# Designing an antibody Fv against a plant invertase/pectin methylesterase inhibitor

The target, an invertase/pectin methylesterase inhibitor from Trifolieae (possibly one domain of it): MVSDILQNATNTLNYIQVLVSQTKDLQLQRKLSICAETYIPLVKTVLPQAIDSINQKKYGLAAYSMVYIGKEIDSCNKQFSSSPLGDRTSFLHKLLDIAAAILKQLISG

The starting Fv, numbered sequentially along each chain: VH: QVQLKESGPGLVAPSQSLSITCTVSGFDITIAWLNWVRQPPEKGLEWLGMINTLDPKEYNSALKSRLSITKDNSKSQVFLKMNSLQTDDTARYYCAMVIYTRNGEYWGQGTLVTVSA VL: NIMMTQSPSSLAVSAGEKVTMSCKSSQSLFDSDNKKTYLAWYQQKPGQSPKLLIYWASTRASGVPDRFTGSGSGTDFTLTINSVQTEDLAVYYCHQYLIGHTFGGGTKLEIK

In silico complex, binder last:
């Protein structure tokens, strides 16, 4: 589940890089580059650390990470009236919400 | 703590090229935007250009033909090159780092470059 | 290119007084997609590097005293210092970052 989140976040980052290389619209390029500033640490650091936390049964840290990642994705989407990332960000947000709920149950249980 | 330091030649002859290095410590420049700004003595600020997180560059349109900005992420350095210097290019040259997702902005102390025969 | 015009070019006030200074852009700095206005204010004290005071037209940067207030929208912007302190002696620059980057000419604030 969190590995799927990492894969989808990585795919989204790769797509952002493609769009940045293709666009001549400087404003769109800047907004997409701000989104890359969001996704790079998520892919390189936050999601790998969340996976490691789950492997160590530190479910609270992992659950917090899912909520944090969701907020970061929302801040990227706020750059646009109609996101050029399409359904990628809404799908990823749904995965994050499910993961956070499951991890919170594991803390309780 | 984040620190930026510009290093440049001090004195340059007219028609020559200027090279300035900005060294960043305390932050990972792969997620930052690096700007160059200059200030002639007793005058205002002039933006020269920037290099963004994903490597696209933007330049001041009036100066674009003379400017080149590059970076080396592994050395945590950003470079400014300006060709065909004239005496009115005499200024203090600053680098400034912007981190949009953290609303952070950091400036170096600037380096004075004098263009004189 | 977006032109930025600041006024006045200089002013002098006594400590404790309220100061306002104006910045006008040649076109709107508002982005209707993200609802942000791409206007910043900088303070440059004598012998120092510029320091960011305000971004997004009205948001104070971290560590900036609440006596500094940015306001305005579209093309017309104001920086207000509600009770000027002696350490506020500086040149103040507005800066647009919507299309390229342009600094205004600056407003020099002196304390009597």
């Amino acid at each position: 589940m969190v590995s799927d989140i990492l894969q989808n976040a990585t795919n989204t980052l790769n797509y952002i890089q493609v769009l940045v290389s293709q666009t001549k619209d400087l404003q769109l390029q800047r907004k997409l580059s701000i989104c890359a500033e969001t996704y790079i640490p998520l892919v390189k650091t936050v999601l790998p650390q969340a996976i490691d936390s789950i492997n160590q049964k530190k479910y609270g840290l992992a659950a917090y990470s899912m909520v944090y990642i969701g907020k970061e994705i929302d801040s990227c989407n706020k750059q646009f009236s109609s996101s050029p990332l399409g359904d990628r960000t809404s799908f990823l947000h749904k995965l994050l919400d499910i993961a956070a709920a499951i991890l919170k149950q594991l803390i309780s249980g | 703590q984040v620190q930026l330091k510009e290093s440049g030649p001090g004195l340059v002859a007219p028609s020559q090229s200027l090279s300035i290095t900005c060294t960043v410590s305390g932050f990972d420049i792969t997620i930052a935007w690096l700007n160059w700004v200059r200030q002639p003595p007793e005058k205002g600020l002039e933006w020269l250009g920037m290099i963004n997180t994903l490597d696209p560059k933007e330049y001041n349109s009036a100066l674009k033909s003379r400017l080149s900005i590059t970076k080396d992420n592994s050395k945590s350095q950003v470079f400014l090159k300006m060709n065909s210097l004239q005496t009115d290019d005499t200024a203090r040259y600053y680098c400034a780092m912007v981190i949009y997702t953290r609303n952070g902005e950091y400036w170096g102390q600037g380096t004075l470059v004098t263009v004189s025969a | 290119n977006i032109m930025m015009t600041q006024s006045p070019s200089s002013l002098a006030v006594s400590a404790g007084e309220k100061v306002t200074m104006s910045c006008k852009s040649s076109q709107s700095l508002f982005d209707s997609d993200n609802k942000k206005t791409y206007l910043a204010w900088y303070q440059q004290k004598p012998g120092q590097s510029p320091k960011l005071l305000i971004y997004w037209a009205s948001t104070r940067a971290s560590g900036v005293p609440d006596r500094f207030t940015g306001s305005g929208s579209g093309t017309d912007f104001t920086l207000t210092i509600n009770s000027v302190q002696t350490e506020d002696l500086a040149v103040y620059y507005c800066h647009q970052y919507l299309i390229g980057h342009t600094f205004g000419g600056g407003t020099k604030l002196e304390i009597k």

All structures and binding outcomes here are computed predictions, not measurements.

## Heavy-chain T101A + light-chain Y38F

What happens when T101A + Y38F removes two hydroxyl groups? Predicted affinity falls far below that of the starting design, which remains the incumbent. Heavy-chain T101, in CDR-H3, rests against target E37 and hydrogen-bonds to it through both backbone and side chain, while light-chain Y38 only grazes target K31 and Q79. The candidate cannot be placed reliably on the target. Losing the threonine hydroxyl is a possible cause, but neither replacement is tested alone.

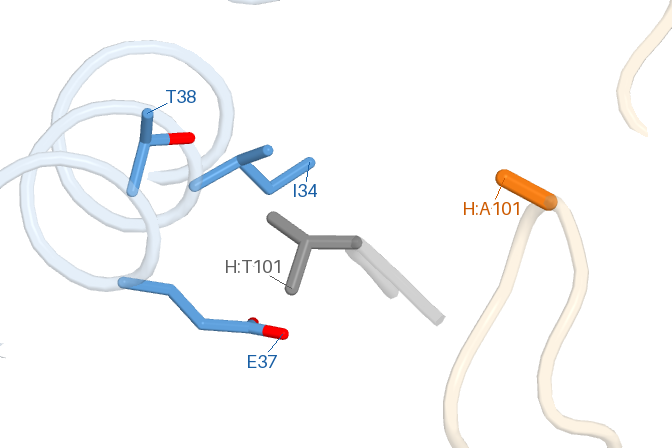
Heavy-chain T101A is laid onto the earlier pose near target I34, E37 and T38, with the old side chain gray, the new one orange and target residues blue. Dashes in these pictures mark polar contacts in a single prediction; only those that persist from model to model count as bonds in the text.

## Light-chain Y97L

Does Y97L in CDR-L3 make a difference? Predicted affinity is about the same, and the incumbent stays. Both tyrosine and leucine hydrogen-bond to target R30 through the backbone, which probably explains why the aromatic ring is dispensable.

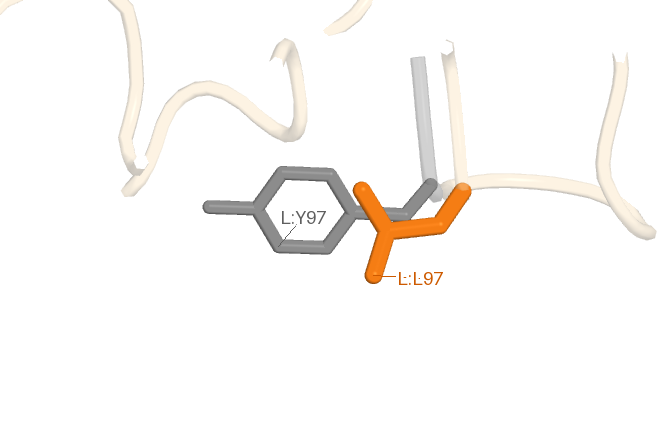
Light-chain Y97L is shown with no target residue near enough to be drawn.

## Heavy-chain R102L + light-chain N34R

How does R102L + N34R fare? The candidate has much lower predicted affinity and is dropped. In the incumbent, heavy-chain R102 brushes target E37, and light-chain N34 lies against target Q79 and hydrogen-bonds to it. No dependable pose emerges for the candidate. A long, positive arginine might be unwelcome near target K31 and K78, though the loss of heavy-chain R102 could also matter.

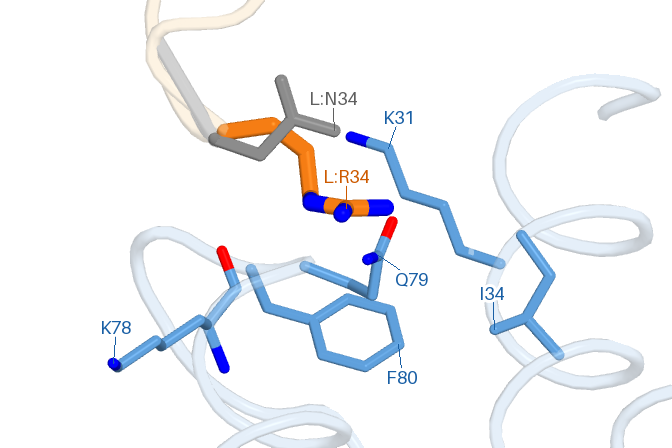
Light-chain N34R is laid onto the earlier pose near target K31, K78 and Q79.

## Light-chain D33Y + Y38D

Can D33Y + Y38D relocate an acid within CDR-L1? Predicted affinity is far lower, so the incumbent holds. Light-chain D33 forms a salt bridge with target K31 and both touches and hydrogen-bonds to S81 in a target loop; light-chain Y38 is marginal. Tyrosine cannot make that salt bridge, and the new aspartate may be poorly placed to take over, but the candidate's pose is too uncertain to tell.

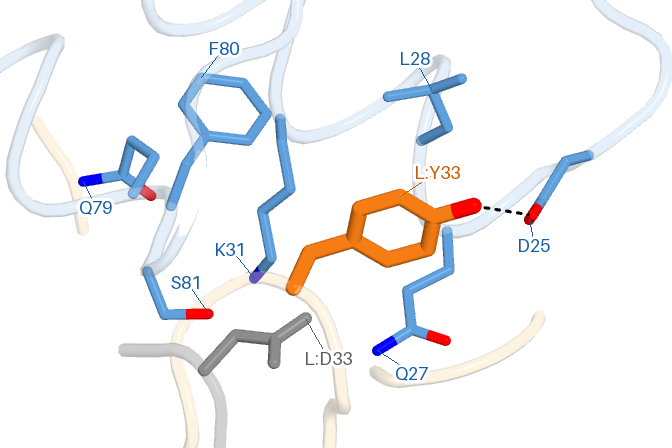
Light-chain D33Y is shown near target K31, Q79, F80 and S81.

## Heavy-chain T30E + K57T

What does T30E + K57T do? It gives higher predicted affinity, and the candidate becomes the incumbent with both replacements. In CDR-H1, heavy-chain T30 hardly reaches target I40, whereas the longer glutamate lies against I40 and forms a salt bridge with target K44. Heavy-chain position 57, in CDR-H2, has no lasting contact either way.

Nearby, heavy-chain T53 gains a backbone hydrogen bond to target S33 and settles against S33 and A36, while heavy-chain N52 loses its bond to S33. The new charge pair is an attractive explanation, but K57T may contribute indirectly.

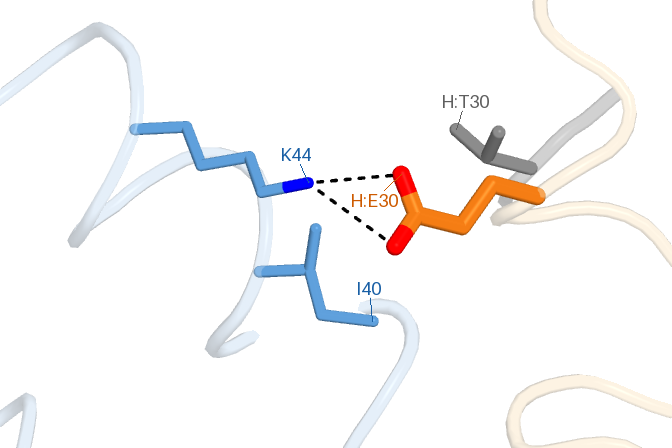
Heavy-chain T30E is shown with target I40 and K44.

## Heavy-chain M50Q + E58W + R102Y + light-chain H101Y

How does the interface take M50Q + E58W + R102Y + H101Y? Predicted affinity drops steeply, and the candidate is set aside. Heavy-chain M50 touches target R30, which glutamine no longer does. Heavy-chain W58 keeps the glutamate's contact with target L26 but cannot keep its salt bridge to R30. Light-chain position 101 loses a faint R30 contact, and heavy-chain position 102 has no steady partner before or after.

Target R30 instead engages light-chain D31 and Y38. Meanwhile, heavy-chain W33 lets go of target I34 and E37, and heavy-chain T53 loses its bond to target S33. Disturbing the surroundings of R30 seems to unsettle the wider interface, though no single replacement can be blamed.

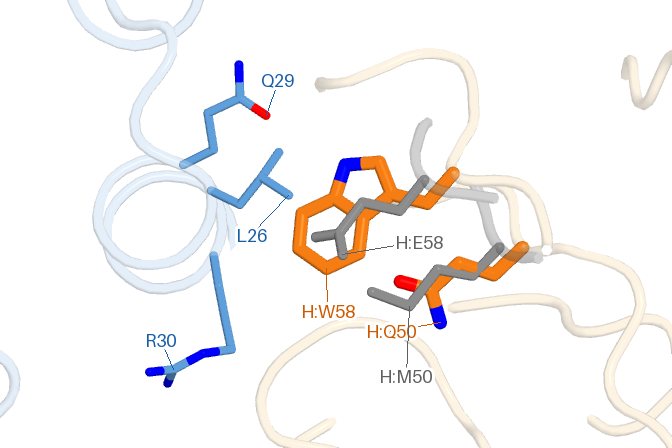
Heavy-chain E58W and M50Q are shown with target L26, Q29 and R30.

## Heavy-chain T53K + P56I

What follows from T53K + P56I in CDR-H2? The result is a much lower predicted affinity, leaving the incumbent in place. Heavy-chain T53 fits against target S33, A36 and E37, with its backbone bonded to S33, and heavy-chain P56 meets target V20 and Q29. The candidate finds no trustworthy pose. Lysine may be too long for this close fit against a helix, or losing proline may change the loop's shape.

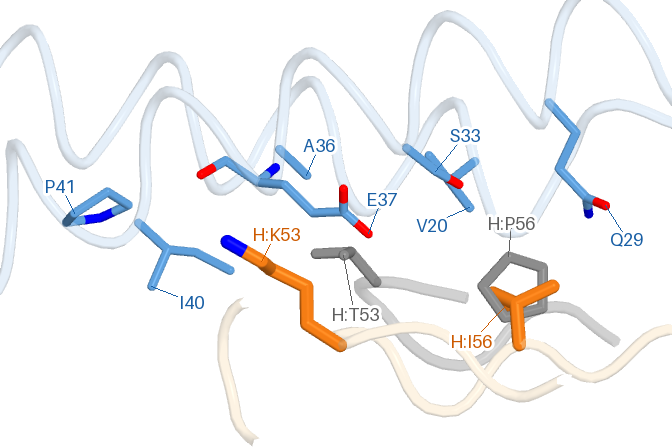
Heavy-chain T53K and P56I are shown near target V20, Q29, S33, A36 and E37.

## Light-chain L98Y

Does L98Y in CDR-L3 shift the prediction? Predicted affinity is essentially unchanged, and the incumbent keeps its leucine. The backbone hydrogen bonds to target Q27 and R30 persist, and tyrosine adds contact with Q27. As at light-chain position 97, the backbone appears to do the useful work, so extra contact need not bring a gain.

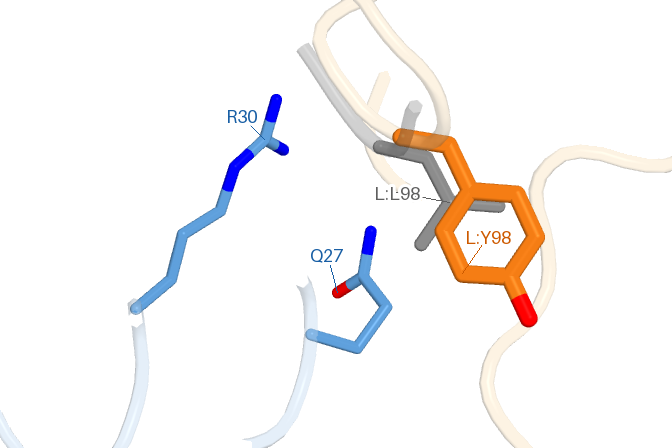
Light-chain L98Y is shown with target Q27 and R30.

## Light-chain N34G

What is the effect of N34G in CDR-L1? Predicted affinity is lower, so asparagine stays. In the incumbent, light-chain N34 leans on target Q79, while glycine only skims K31, K78 and Q79. Light-chain D33 gains a hydrogen bond to the backbone of target S81, apparently too little to compensate. Lost contact and a more flexible loop are both plausible costs.

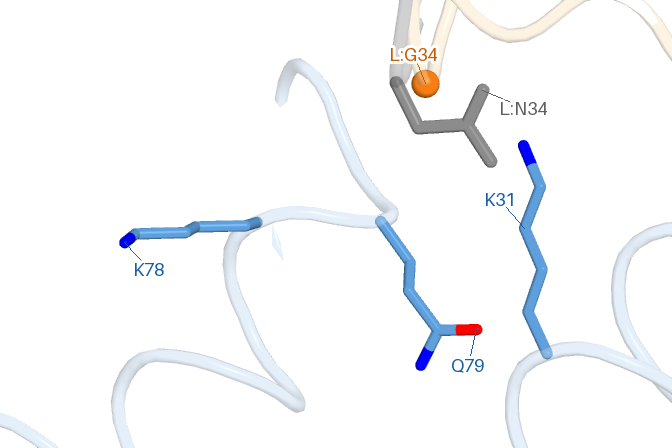
Light-chain N34G is shown with target K31, K78 and Q79.

## Heavy-chain P56F + Y100W + light-chain D33Q + I99L

Where does P56F + Y100W + D33Q + I99L lead? This candidate's predicted affinity is far lower, and it is discarded. In the incumbent, heavy-chain P56 touches target V20 and Q29, and heavy-chain Y100 covers target I34 while its backbone bonds to E37. Light-chain D33 holds target K31 and S81, and light-chain I99 lightly brushes Q27 and R30. Added bulk and a lost charge could each hurt, but without a credible pose their effects cannot be traced.

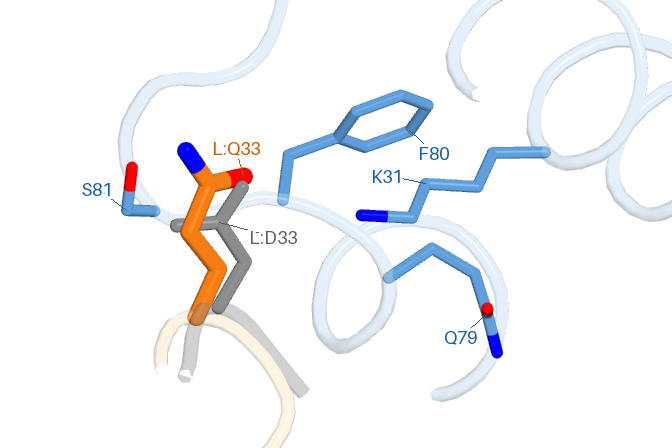
Light-chain D33Q is laid onto the earlier pose near target K31, Q79 and S81.

## Heavy-chain L54D

How does CDR-H2 respond to L54D? Predicted affinity is much lower with this one replacement, and the incumbent stands. Heavy-chain L54 nestles among target I16, Q17, V20 and A36, a largely hydrophobic patch. With aspartate, the model cannot settle on a binding arrangement. The likely reason is that a carboxylate would give up its surrounding water here without gaining a positive partner.

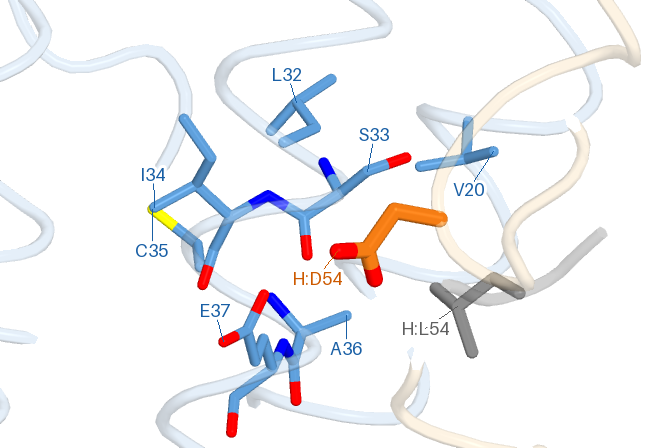
Heavy-chain L54D is laid onto the earlier pose near target V20, S33 and A36.

## Heavy-chain N52Q

What comes of N52Q, which lengthens a CDR-H2 side chain by one carbon? Predicted affinity is far higher, making this candidate the incumbent. Heavy-chain N52 only just reaches target S33, and glutamine makes similarly light contact with Q29, R30 and S33.

Heavy-chain W33 trades its hydrogen bond to target E37 for one to S33. Heavy-chain T53 loses its close fit against S33, and heavy-chain T101 loses its side-chain bond to E37. Glutamine may help seat its neighbours, but these contacts do not explain so large a gain.

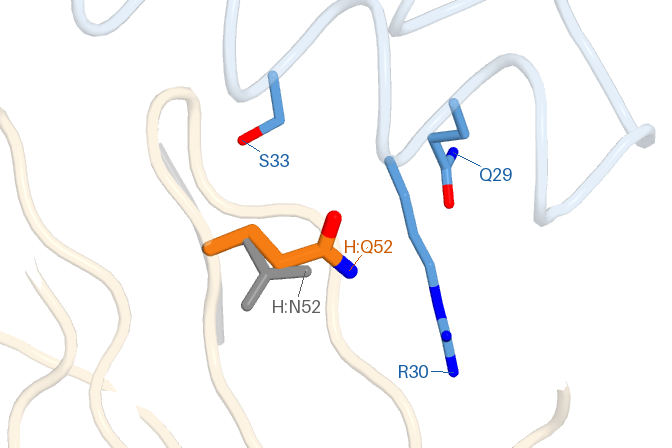
Heavy-chain N52Q is shown with target Q29, R30 and S33.

## Heavy-chain Y100R

What does Y100R change in CDR-H3? Predicted affinity stays about level, and the replacement is not adopted. Arginine preserves the contact with target I34 and the backbone bond to E37, and heavy-chain T101 regains its side-chain bond to E37. Arginine's long carbon stem can probably stand in for the ring, while its charge makes no salt bridge.

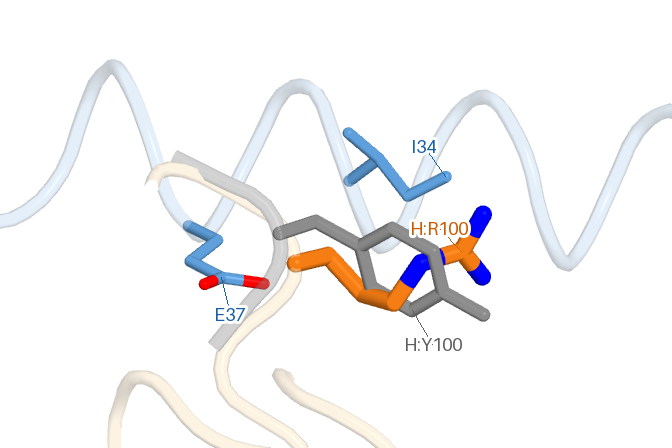
Heavy-chain Y100R is shown with target I34 and E37.

## Light-chain D33N

What happens when D33N keeps the shape of this CDR-L1 residue but removes its charge? The candidate shows lower predicted affinity and does not displace the incumbent. Asparagine still touches and hydrogen-bonds to target S81, but the salt bridge to target K31 disappears. This suggests that the charge itself matters, consistent with the earlier candidates carrying tyrosine or glutamine here.

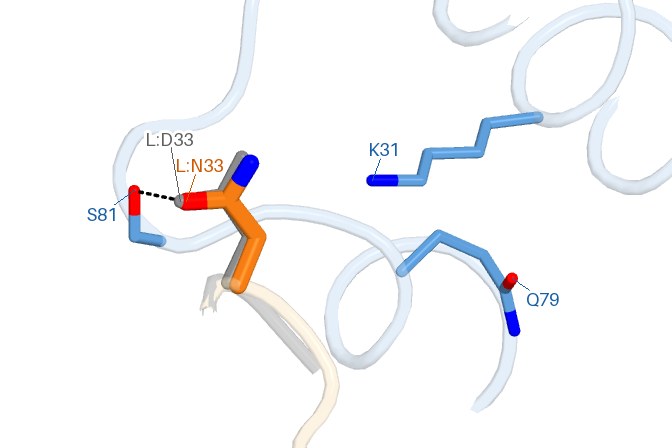
Light-chain D33N is shown with target K31, Q79 and S81.

## Heavy-chain Y100P + light-chain D31N + D33F + L98I

How does Y100P + D31N + D33F + L98I compare? Predicted affinity falls sharply, and the incumbent is retained. The candidate has no reliable pose. It lacks both light-chain aspartates that pair with target K31, including the one that holds S81. Proline may distort CDR-H3 where heavy-chain Y100 meets target I34 and E37, and isoleucine could disturb the backbone bonds from light-chain position 98 to target Q27 and R30. These possible costs cannot be separated.

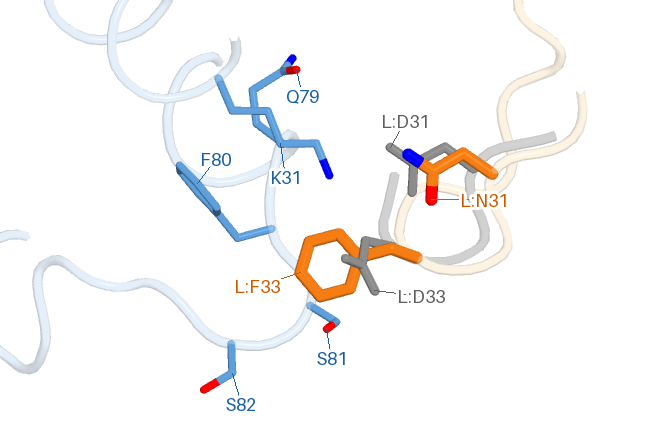
Light-chain D33F and D31N are laid onto the earlier pose near target K31, Q79 and S81.

## Heavy-chain Y100R + G104K + light-chain I99N + H101S

What does Y100R + G104K + I99N + H101S produce? Predicted affinity is higher, and the candidate takes over as the incumbent. Heavy-chain R100 keeps the contacts with target I34 and E37, while heavy-chain position 104 has no steady contact as glycine or lysine. Light-chain N99 grazes target Q27 and R30 as isoleucine does, and light-chain S101 gives up histidine's faint touch on R30.

Heavy-chain T101 recovers its side-chain bond to target E37, and heavy-chain T53 loses contact with E37. Since Y100R alone restores that bond without a gain, the benefit probably involves the other replacements or their combination. The contacts do not reveal how.

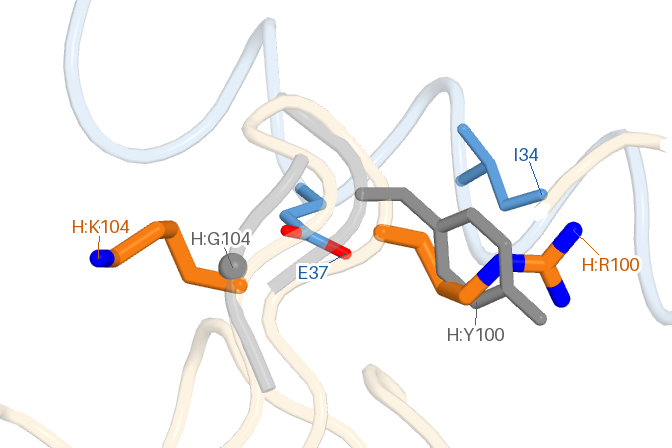
Heavy-chain Y100R and G104K are shown with target I34 and E37.

## The resulting design

The best design carries heavy-chain T30E + N52Q + K57T + Y100R + G104K and light-chain I99N + H101S. Its predicted affinity is far higher than the starting design's, and its interface is modelled with confidence.

Its sequence: VH: QVQLKESGPGLVAPSQSLSITCTVSGFDIEIAWLNWVRQPPEKGLEWLGMIQTLDPTEYNSALKSRLSITKDNSKSQVFLKMNSLQTDDTARYYCAMVIRTRNKEYWGQGTLVTVSA VL: NIMMTQSPSSLAVSAGEKVTMSCKSSQSLFDSDNKKTYLAWYQQKPGQSPKLLIYWASTRASGVPDRFTGSGSGTDFTLTINSVQTEDLAVYYCHQYLNGSTFGGGTKLEIK

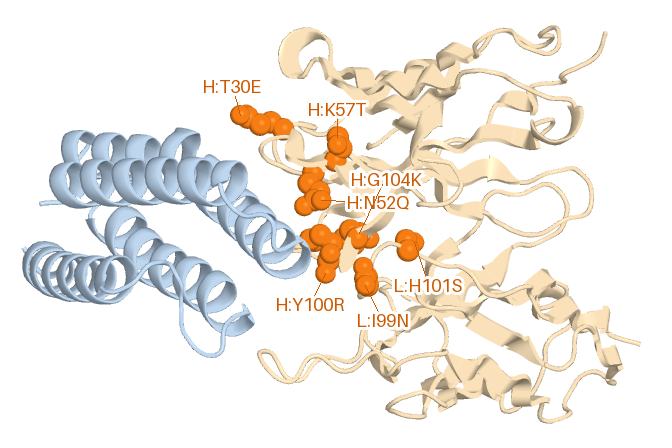
The whole final complex shows the target in pale blue and the binder in pale orange, with side chains that differ from the start as orange spheres.

## What this target wants from a binder

The predictions favor a hydrophobic core with acidic partners for the target's positive residues. Heavy-chain position 54 wants a nonpolar side chain such as leucine against target I16, V20 and A36. In the final model, heavy-chain W33 lies across target R30, S33 and I34, flanked by compact T53 and P56, and heavy-chain I31 covers target I40 and P41. Glutamine is strongly favored over asparagine at heavy-chain position 52.

Among the acids, light-chain D33 opposite target K31 has the most direct support. Light-chain D31 shares that lysine, heavy-chain E58 pairs with target R30, and heavy-chain E30 with target K44. Light-chain N34 supplies contact with target Q79. In CDR-H3, heavy-chain T101 holds target E37, and heavy-chain R102 ends up hydrogen-bonded to target Y68 and salt-bridged to E72.

Positions that bond through their backbone allow more freedom: light-chain 97 and 98 each accept leucine or tyrosine, and heavy-chain 100 accepts tyrosine or arginine.

The predictions argue most directly against an acid at heavy-chain 54, a neutral residue at light-chain 33 and glycine at light-chain 34. On weaker evidence from combined replacements, they also disfavor bulkier residues at heavy-chain 53 and 56, alanine at heavy-chain 101, and stripping target R30 of its heavy-chain partners.